Flavobacteriales DUF4760 domain protein: minibinder design notes

The surface the binder covers on its target, the DUF4760 domain-containing protein from Flavobacteriales, mixes several textures. Helices offer aromatic and aliphatic side chains with acids among them, a short strand offers an exposed edge, and a polar loop with prolines lies alongside. Structures and binding outcomes on this page all come from computation; nothing here is measured.

Target sequence: MKEILNDFVLPSGVLLTFIAATINIYFTRKNIKTTKYIDTVTTERIKWLSIIREEITQLISIISETLVLHKKFIQDAESQNPSEQYMDDVNYEYQRHYFDSLNGNSLIYQEKIAYQEIIKRLYLLKLRFNPKEDLEILNSIQYFIGLYAQKYISDNDIDDATTELSNLSEQTQLLLKKEWEKVKLETKGK

Starting design, a 63-residue minibinder: SNKYKDYTKKDAVFVLLPTGDYAIGFVLENKKGEIVVLVQYYPSGKVQEMSEKEFEEFLKAQQ

In silico complex, binder last:
């Protein structure tokens, strides 16, 4: 009686242990595969966030520099008092020499290169965002594309662009915060 | 002697020309709301008067 029960119970216990071990190995392999996928996606998201922060910071810096330079060109021209100059031909020779020194090729050449660089950076940055989810940043990018493509910038444009730089900075901070919350949720397993 | 004495500056517009030179458009407005634009070219310093409509066409030509 006892030997028969041990013979039946012992083989059944070994079989159940083997089934449990097989099931555990299956779920362990599935969990490793899932964890590896989540780690890869999270790593790419963190990398993307770092790229976005750096690229937008550099863009804000370059745009700020061009706005300062445009203000300088306008202020230098205003010091010539053009309405009075229209009435006074004697100052033409003085103005020519003064503007030859301002047209020292570096300032104008730097401005032309900056326009090309800004437009390039804006289009590359636009490709990094989802048109359905990142509308606020894309609207800000599109504003600057329009501004630099028109080939002129007014005093009013400088004021509006300064405000839009602040908006771009704020929208970038909101985006980084939102995406960081997603990273935290993903690392917690949902 | 000052043709524009009854005008005030409303705006100034930096314009990048296709040649790589630049111009500044000074937008002037009188008390009646009439607009005149004085476009100063660089490096020559030459000033050209434009109507508001002429200046809008000038800006479009730079695009």
């Amino acid at each position: 009686m006892k030997e028969i029960l041990n013979d039946f119970v012992l083989p059944s216990g070994v079989l159940l242990t083997f089934i449990a071990a097989t099931i555990n190995i299956y779920f362990t392999r599935k969990n490793i595969k899932t964890t590896k996928y989540i780690d890869t996606v999270t790593t790419e998201r963190i990398k993307w966030l770092s790229i976005i922060r750096e690229e937008i910071t550099q863009l804000i810096s370059i745009i700020s520099e061009t706005l300062v330079l445009h203000k300088k060109f306008i202020q230098d021209a205003e010091s010539q008092n053009p309405s009075e100059q229209y009435m006074d031909d004697v100052n033409y020779e003085y103005q020519r020499h003064y503007f030859d020194s301002l047209n020292g090729n570096s300032l104008i050449y730097q401005e032309k290169i900056a326009y090309q660089e800004i437009i390039k950076r804006l289009y590359l940055l636009k490709l990094r965002f989802n048109p359905k989810e990142d509308l606020e940043i894309l609207n800000s990018i599109q504003y600057f594309i329009g501004l630099y493509a028109q080939k002129y910038i007014s005093d009013n444009d400088i004021d509006d662009a300064t405000t839009e730089l602040s908006n771009l900075s704020e929208q970038t901070q909101l985006l980084l915060k939102k995406e960081w919350e997603k990273v935290k949720l993903e690392t917690k397993g949902k | 002697s000052n043709k524009y004495k009854d005008y005030t500056k409303k705006d100034a517009v930096f314009v990048l020309l296709p040649t790589g030179d630049y111009a500044i458009g000074f937008v002037l407005e009188n008390k009646k709301g009439e607009i005149v634009v004085l476009v100063q070219y660089y490096p020559s310093g030459k000033v050209q008067e434009m109507s508001e409509k002429e200046f809008e066409e000038f800006l479009k030509a730079q695009q």

In the starting model, the binder's first strand runs along target residues Lys151 to Asp155, with backbone hydrogen bonds from Ala12, Phe14 and Leu16. Lys9 pairs with the acids Glu78 and Asp155. On the second strand, Tyr22, Ile24 and Phe26 cover target Phe73 and its neighbors. Gln40 and Tyr42 on the third strand reach Gln85, Gln95 and Phe99. This design is the first baseline, and each design below swaps two residues at once.

The first design is p.Tyr4Gln/p.Leu16Asp. In the baseline, Tyr4 sits in a loop against target Ser83, and Leu16 on the first strand shares backbone hydrogen bonds with Lys151. Given this pair, the design is expected to fall far short of the baseline in binding the target, so the baseline stays. The model gives no trustworthy pose, so there are no new contacts to read. One plausible reason is that Asp puts a charge where Leu offers a nonpolar side chain, but the loss of Tyr4 may matter too.

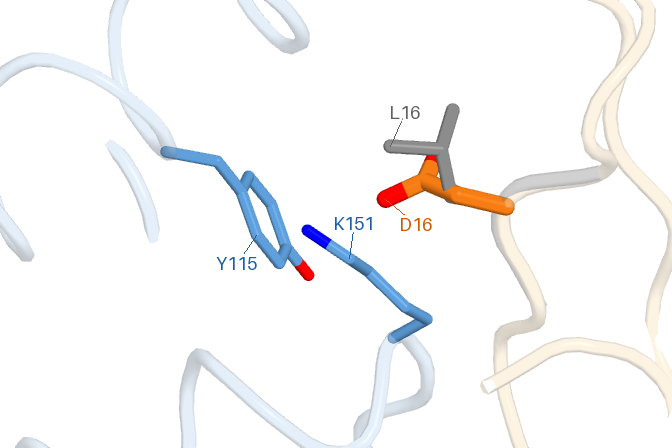
The swap p.Leu16Asp laid onto the earlier pose, with the old side chain gray, the new one orange, and target Tyr115 and Lys151 blue. In every panel, a dashed line is a polar contact in that particular model; some don't hold up in repeat predictions, and the text doesn't count them.

Next is p.Phe14Gln/p.Gln40Arg. Phe14, mid-strand, rests on target His70 and Phe73, and its backbone pairs with Ile153. Gln40 hydrogen-bonds to Gln85 and Gln95. Should this pair be adopted, the target is predicted to be held about equally tightly, and the baseline stays. Gln14 keeps the backbone pairing and the His70 contact and adds a hydrogen bond to Glu111. Arg40 bonds to the backbone of Ala77 and rests on Gln80. Tyr42 trades Phe99 for Phe73. New polar contacts may offset the lost aromatic surface, though the pair hides what each swap does alone.

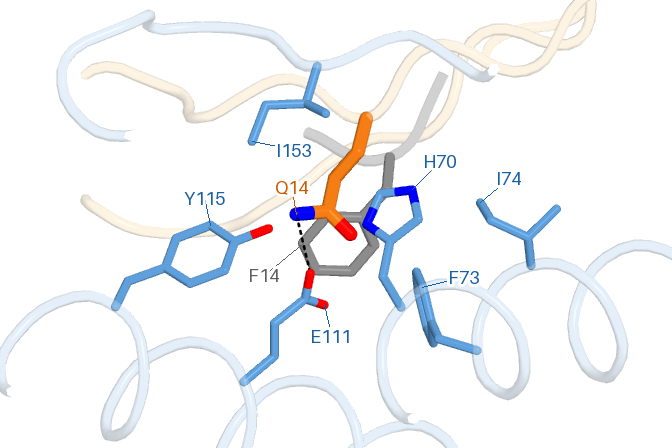
The swap p.Phe14Gln beside target His70, Phe73, Ile74, Glu111, Tyr115 and Ile153.

The design p.Ala12Phe/p.Val15Glu changes two more first-strand residues. Ala12 touches target Ile74 and pairs through its backbone with Asp155, while Val15 lies against the ring of Tyr152. Assessed as a pair, the binder is predicted to underperform the baseline by a wide margin, and the baseline stays. Again no reliable pose emerges. Phe is far bulkier than Ala and Glu brings a charge to a nonpolar contact, so either could be to blame.

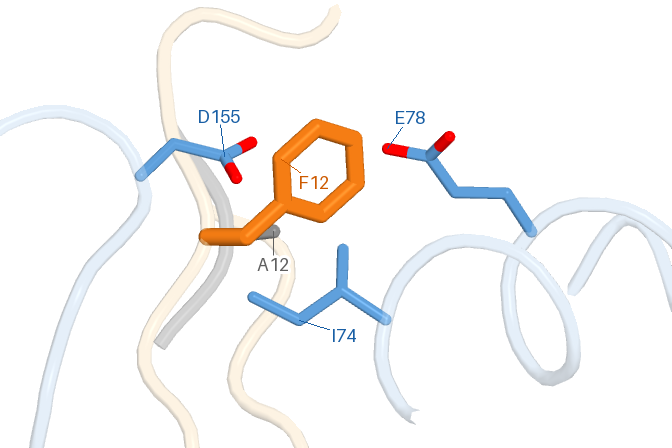
The swap p.Ala12Phe laid onto the earlier pose, near target Ile74, Glu78 and Asp155.

In p.Val15Gln/p.Glu49Phe, the first swap again replaces the Val that lies against target Tyr152. Glu49, on the fourth strand, has no steady contact with the target. Against the baseline, this pair likely loses on binding by a plain margin, as modelled, and is not carried forward. Gln15 still touches Tyr152 and even gains a hydrogen bond to the backbone of Lys151, while Phe49 touches nothing steadily. The contacts alone don't explain the loss; a polar side chain may simply suit this spot less well than Val.

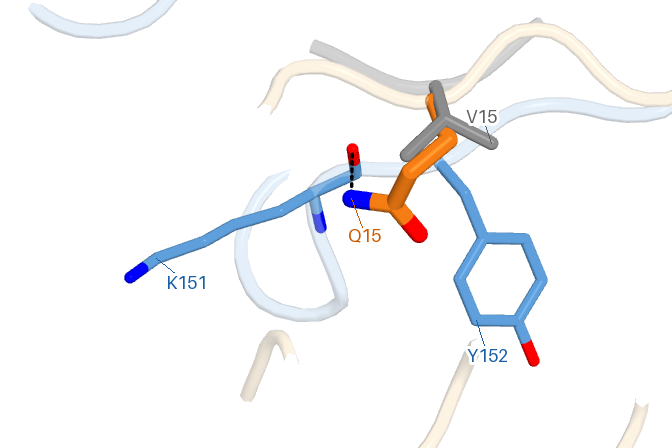
The swap p.Val15Gln beside target Lys151 and Tyr152.

The design p.Ala12Lys/p.Pro43Gly returns to Ala12, with its Ile74 contact and Asp155 backbone pairing, and also changes Pro43, a loop residue resting on target Phe99. Looked at this one today. Predicted call: does next to nothing to binding, so the baseline stays. Lys12 keeps the pairing and forms salt bridges with Glu78 and Asp155, but Gly43 leaves Phe99 uncovered. Val47 gains contact with Tyr92, and Lys9 loses its packing on Glu78. The added charge pairing may be balanced by the losses.

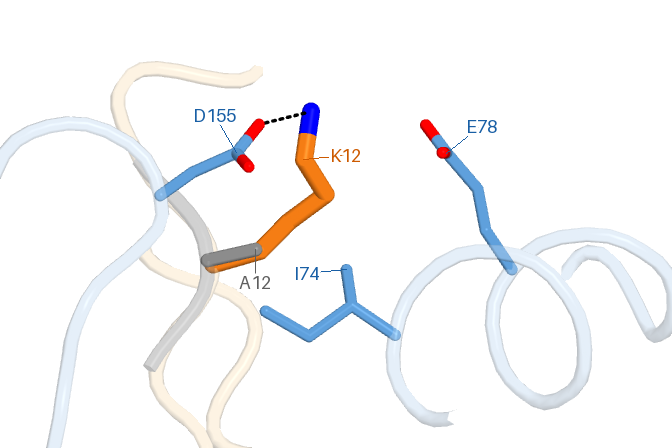
The swap p.Ala12Lys beside target Ile74, Glu78 and Asp155.

The design p.Gln40Arg/p.Glu56Lys keeps Phe14 and brings Arg back at position 40, where Gln bonds to target Gln85 and Gln95. Glu56, on the binder's helix, has no steady target contact. Given this pair, the design is expected to surpass the baseline in binding the target, and it becomes the new baseline. Arg40 now bonds to the backbone of Ala77, Asn81, Pro82 and Glu84 and rests on Pro82; binder Val47 also gains Gln85. Lys56 still touches nothing steadily. The longer, charged Arg probably helps by reaching more of the loop, though a contribution from Lys56 can't be excluded.

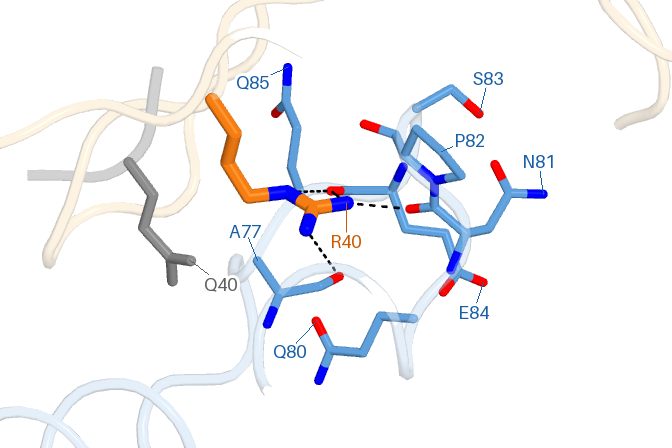
The swap p.Gln40Arg beside target Ala77, Gln80, Asn81, Pro82, Ser83, Glu84 and Gln85.

Now p.Leu16Phe/p.Gln48Lys. In this baseline, Leu16 touches target Tyr115 and pairs through its backbone with Lys151, while Gln48 on the fourth strand has no steady contact. Should this pair be adopted, the target is predicted to be held more tightly, and the design becomes the baseline. Phe16 keeps the pairing and reaches His70, Ile108, Glu111, Lys112, Tyr115 and Lys151. Phe14 also gains Ile108 and Ile153. Lys48 remains without steady contact. The larger aromatic side chain likely covers more of the target, although the two swaps aren't separated.

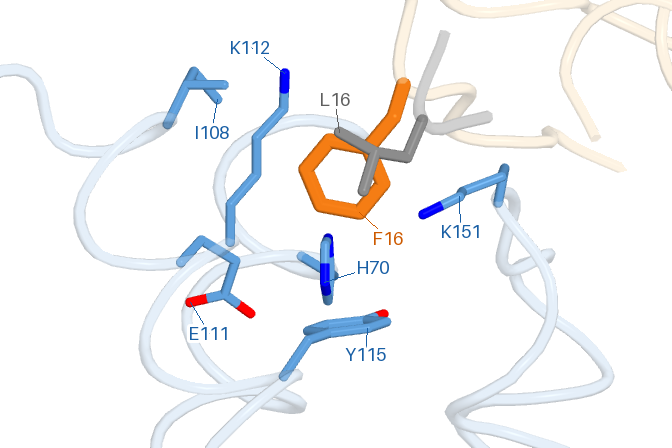
The swap p.Leu16Phe beside target His70, Ile108, Glu111, Lys112, Tyr115 and Lys151.

The design p.Tyr42Ala/p.Gln63Leu touches the third strand and the C-terminal end. Tyr42 makes only light contact with target Ala77 and Gln80, and Gln63 only grazes residues 149 to 152. Assessed as a pair, the binder is predicted to underperform the baseline, which stays. Leu63 settles on Gln150 and Lys151, but Ala42 touches nothing steadily and the whole pose shifts. Tyr4 and Leu38 lose Ser83, and Arg40 loses its bond to the backbone of Asn81. Removing the large Tyr side chain may contribute, but the shift makes it hard to assign a cause.

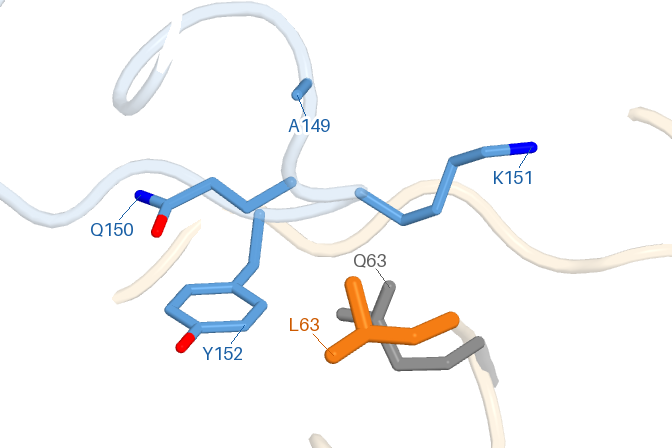
The swap p.Gln63Leu beside target Ala149, Gln150, Lys151 and Tyr152.

In p.Asp11Gln/p.Tyr41Glu, Asp11 on the first strand hydrogen-bonds to target Asn156 and to the backbone of Asp155 and Asn156. Tyr41 has no steady contact. Against the baseline, this pair likely wins on binding, by prediction, and is carried forward. Gln11 bonds to Ser154 instead, the backbone of Ala12 gains a hydrogen bond to Asp155, and Tyr42 bonds to Gln80. Glu41 stays clear of the target. A likely reason is that neutral Gln removes a negative charge close to the target's own Asp155, with the role of Glu41 left open.

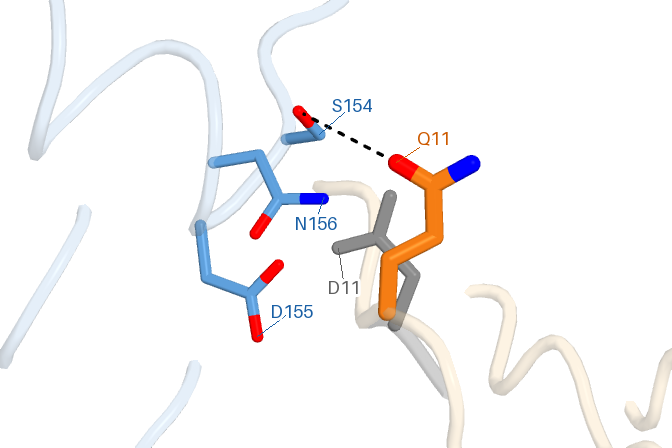
The swap p.Asp11Gln beside target Ser154, Asp155 and Asn156.

The design p.Asn2Val/p.Ile24Glu pairs a loop residue that only grazes target Asn81 with a second-strand residue that rests on Phe73, Ile74 and Ala77. Looked at this one today. Predicted call: greatly reduces binding, so the baseline stays. No dependable pose comes out. Placing a charged Glu among nonpolar target side chains is the likelier problem, given how little Asn2 touches, but the pair doesn't prove it.

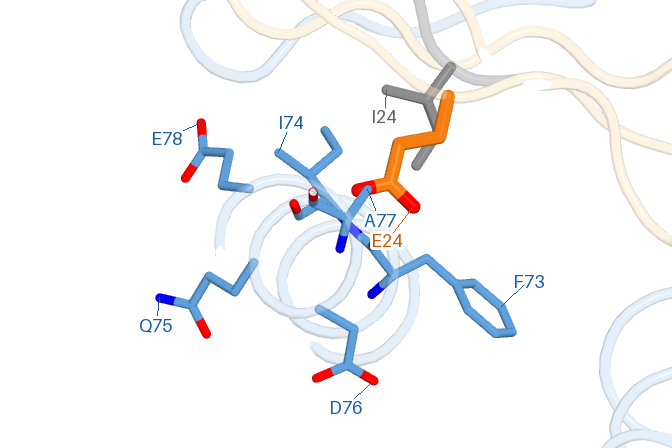
The swap p.Ile24Glu laid onto the earlier pose, near target Phe73, Ile74, Gln75, Asp76, Ala77 and Glu78.

For p.Arg40Met/p.Ser44Trp, Arg40 starts with hydrogen bonds to target Gln80 and to the backbone of Asn81 and Glu84, plus contact with Pro82. Ser44, in a loop, touches Tyr92. Given this pair, the design is expected to fall far short of the baseline in binding the target, and the baseline stays. Met40 rests on Ala77 and Gln80 without any of those hydrogen bonds, and Trp44 moves to Gln80 and Phe99. Tyr22 and Tyr42 gain contacts at Ile108, but Phe14 loses Ile74 and Ile108, and Val15 loses Tyr152. The loss of Arg's polar contacts probably matters; the bulky Trp may add to the trouble.

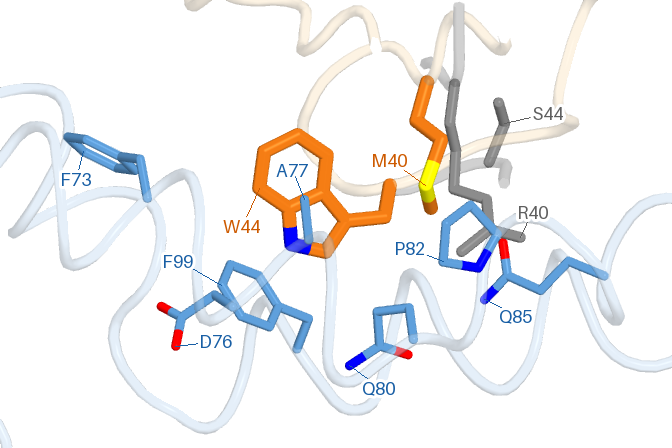
The swaps p.Arg40Met and p.Ser44Trp beside target Phe73, Asp76, Ala77, Gln80, Pro82, Gln85 and Phe99.

The design p.Lys9Val/p.Phe16Leu removes Lys9, with its salt bridges to target Glu78 and Asp155, and puts Leu back in place of Phe16, which spans His70 to Lys151. Should this pair be adopted, the target is predicted to be held far more weakly, and the baseline stays. The model offers no pose worth reading. Earlier baselines carry Leu16 and still dock, so losing the positive charge of Lys9 near two acids is a plausible contributor.

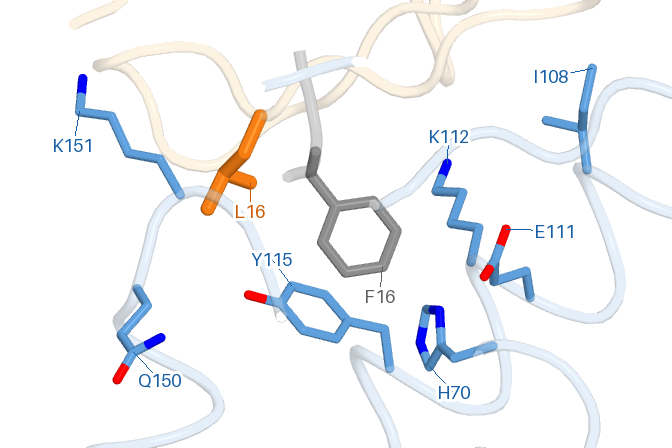
The swap p.Phe16Leu near target His70, Ile108, Glu111, Lys112, Tyr115, Gln150 and Lys151.

In p.Phe16Glu/p.Gln63Asn, the same broad Phe16 contact is replaced, along with Gln63, which only grazes the target near Gln150. Assessed as a pair, the binder is predicted to underperform the baseline, which stays. Glu16 keeps the backbone pairing and touches Lys151, but it sits near the target's Glu111, and Asn63 still only grazes the surface. Gly20 gains a backbone hydrogen bond to Lys112, while Tyr22 loses Phe99 and Leu38 loses Pro82. Like charges and lost aromatic cover fit the result.

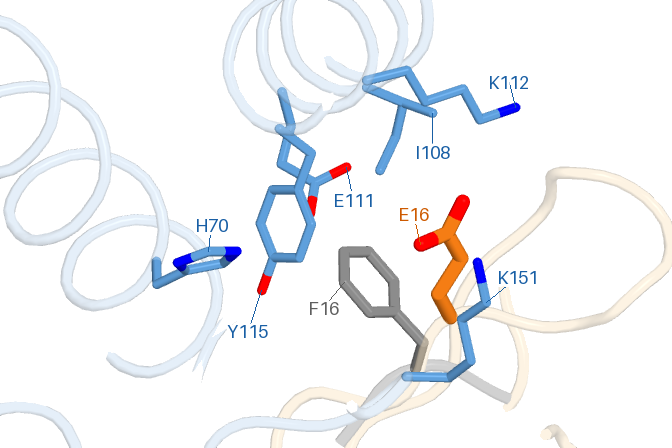
The swap p.Phe16Glu beside target His70, Ile108, Glu111, Lys112, Tyr115 and Lys151.

The design p.Val13Ile/p.Val47Ser changes Val13, which rests on target Tyr152 and Ser154, and Val47, which touches Gln85 and hydrogen-bonds to it through its backbone. Against the baseline, this pair likely loses on binding, as modelled, and the baseline stays. Ile13 keeps the same contacts. Ser47 loses Gln85 and only grazes Glu84, and Arg40 loses its bond to the backbone of Asn81. The smaller, polar Ser is the likelier weak point, though Ile13 isn't cleared.

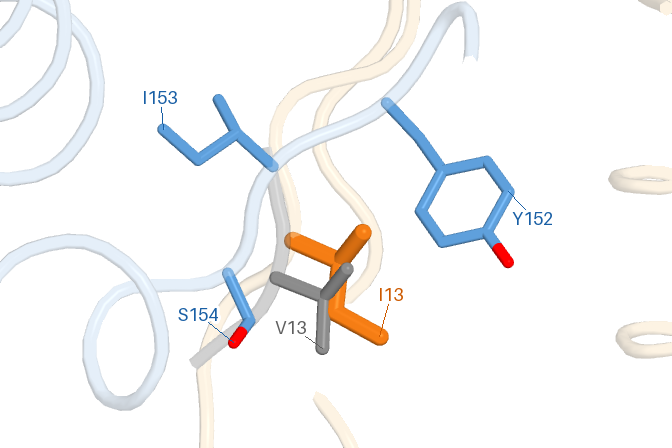
The swap p.Val13Ile beside target Tyr152, Ile153 and Ser154.

The design p.Gln11Asn/p.Ala12Ile swaps neighbors: Gln11 bonds to target Ser154, and Ala12 makes backbone hydrogen bonds with Asp155. Looked at this one today. Predicted call: greatly reduces binding, so the baseline stays. Asn11 only grazes residues 154 to 156. Ile12 gains Ile74 and Glu78, yet Lys9 loses its salt bridge with Asp155 and Phe14 loses Ile74 and Ile108. The shorter Asn and the bulkier Ile may both disturb this stretch.

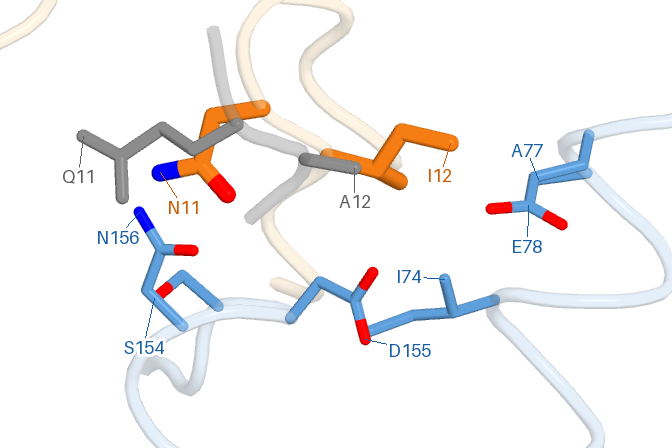
The swaps p.Gln11Asn and p.Ala12Ile beside target Ile74, Ala77, Glu78, Ser154, Asp155 and Asn156.

The design p.Ala12Gln/p.Val15Trp revisits Ala12, with its backbone bonds to target Asp155, and Val15, against Tyr152. Given this pair, the design is expected to fall far short of the baseline in binding the target, and the baseline stays. Gln12 keeps the backbone bonds and adds Ile74 and Glu78, Trp15 still touches Tyr152, and Gln63 bonds to Tyr152. However, Lys9 loses both salt bridges and Phe14 loses Ile74. The added bulk may cost more than its own contacts return.

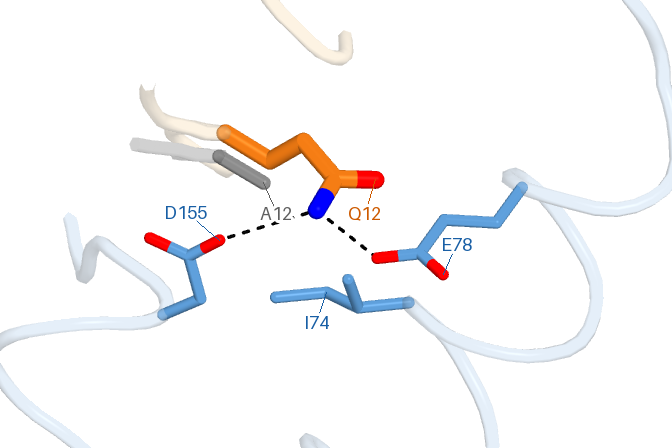
The swap p.Ala12Gln beside target Ile74, Glu78 and Asp155.

The best design overall is therefore the one reached with p.Asp11Gln/p.Tyr41Glu. It also carries p.Leu16Phe, p.Gln40Arg, p.Gln48Lys and p.Glu56Lys, and is predicted to bind far better than the start.

Final design sequence: SNKYKDYTKKQAVFVFLPTGDYAIGFVLENKKGEIVVLVREYPSGKVKEMSEKEFKEFLKAQQ

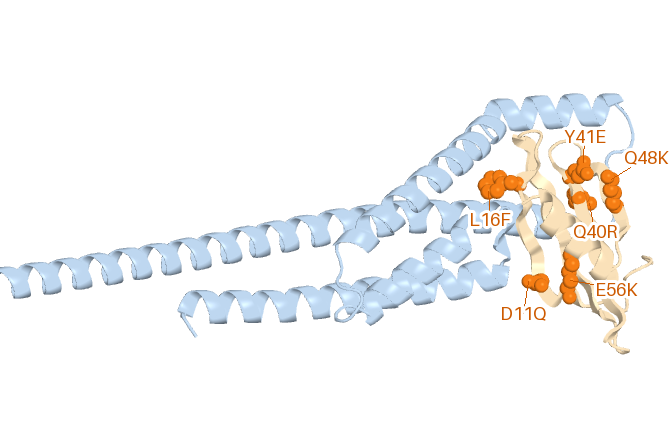
The whole final complex, with the target pale blue, the binder pale orange, and the side chains that differ from the start shown as orange spheres.

What this target wants, as far as the predictions go, is a binder whose first strand pairs with its strand at residues 151 to 155. Every design joins two swaps, so these lessons are leanings. Position 16 favors a large aromatic: Phe is in a winning pair, while Asp, Glu and a return to Leu all sit in losing ones. Position 15 favors Val against target Tyr152, since Glu, Gln and Trp all come with losses. Position 12 favors small Ala; Phe, Ile and Gln accompany large losses, and Lys at best ties. At position 11, neutral Gln looks better than Asp or Asn.

Lys9 appears worth keeping for target Glu78 and Asp155, and position 24 for a nonpolar residue facing Phe73, Ile74 and Ala77. Position 40 favors a long, positively charged Arg that can bond along the 80 to 84 loop, although its first appearance, beside p.Phe14Gln, only ties. That tie also leaves the need for Phe14 unsettled. Tyr42 and Val47 are probably best left alone, on thinner evidence. The predictions advise against acids facing Glu111 or Asp155, charges in the nonpolar patch, and extra bulk at positions 12 and 15, even when a new side chain seems to gain contacts of its own.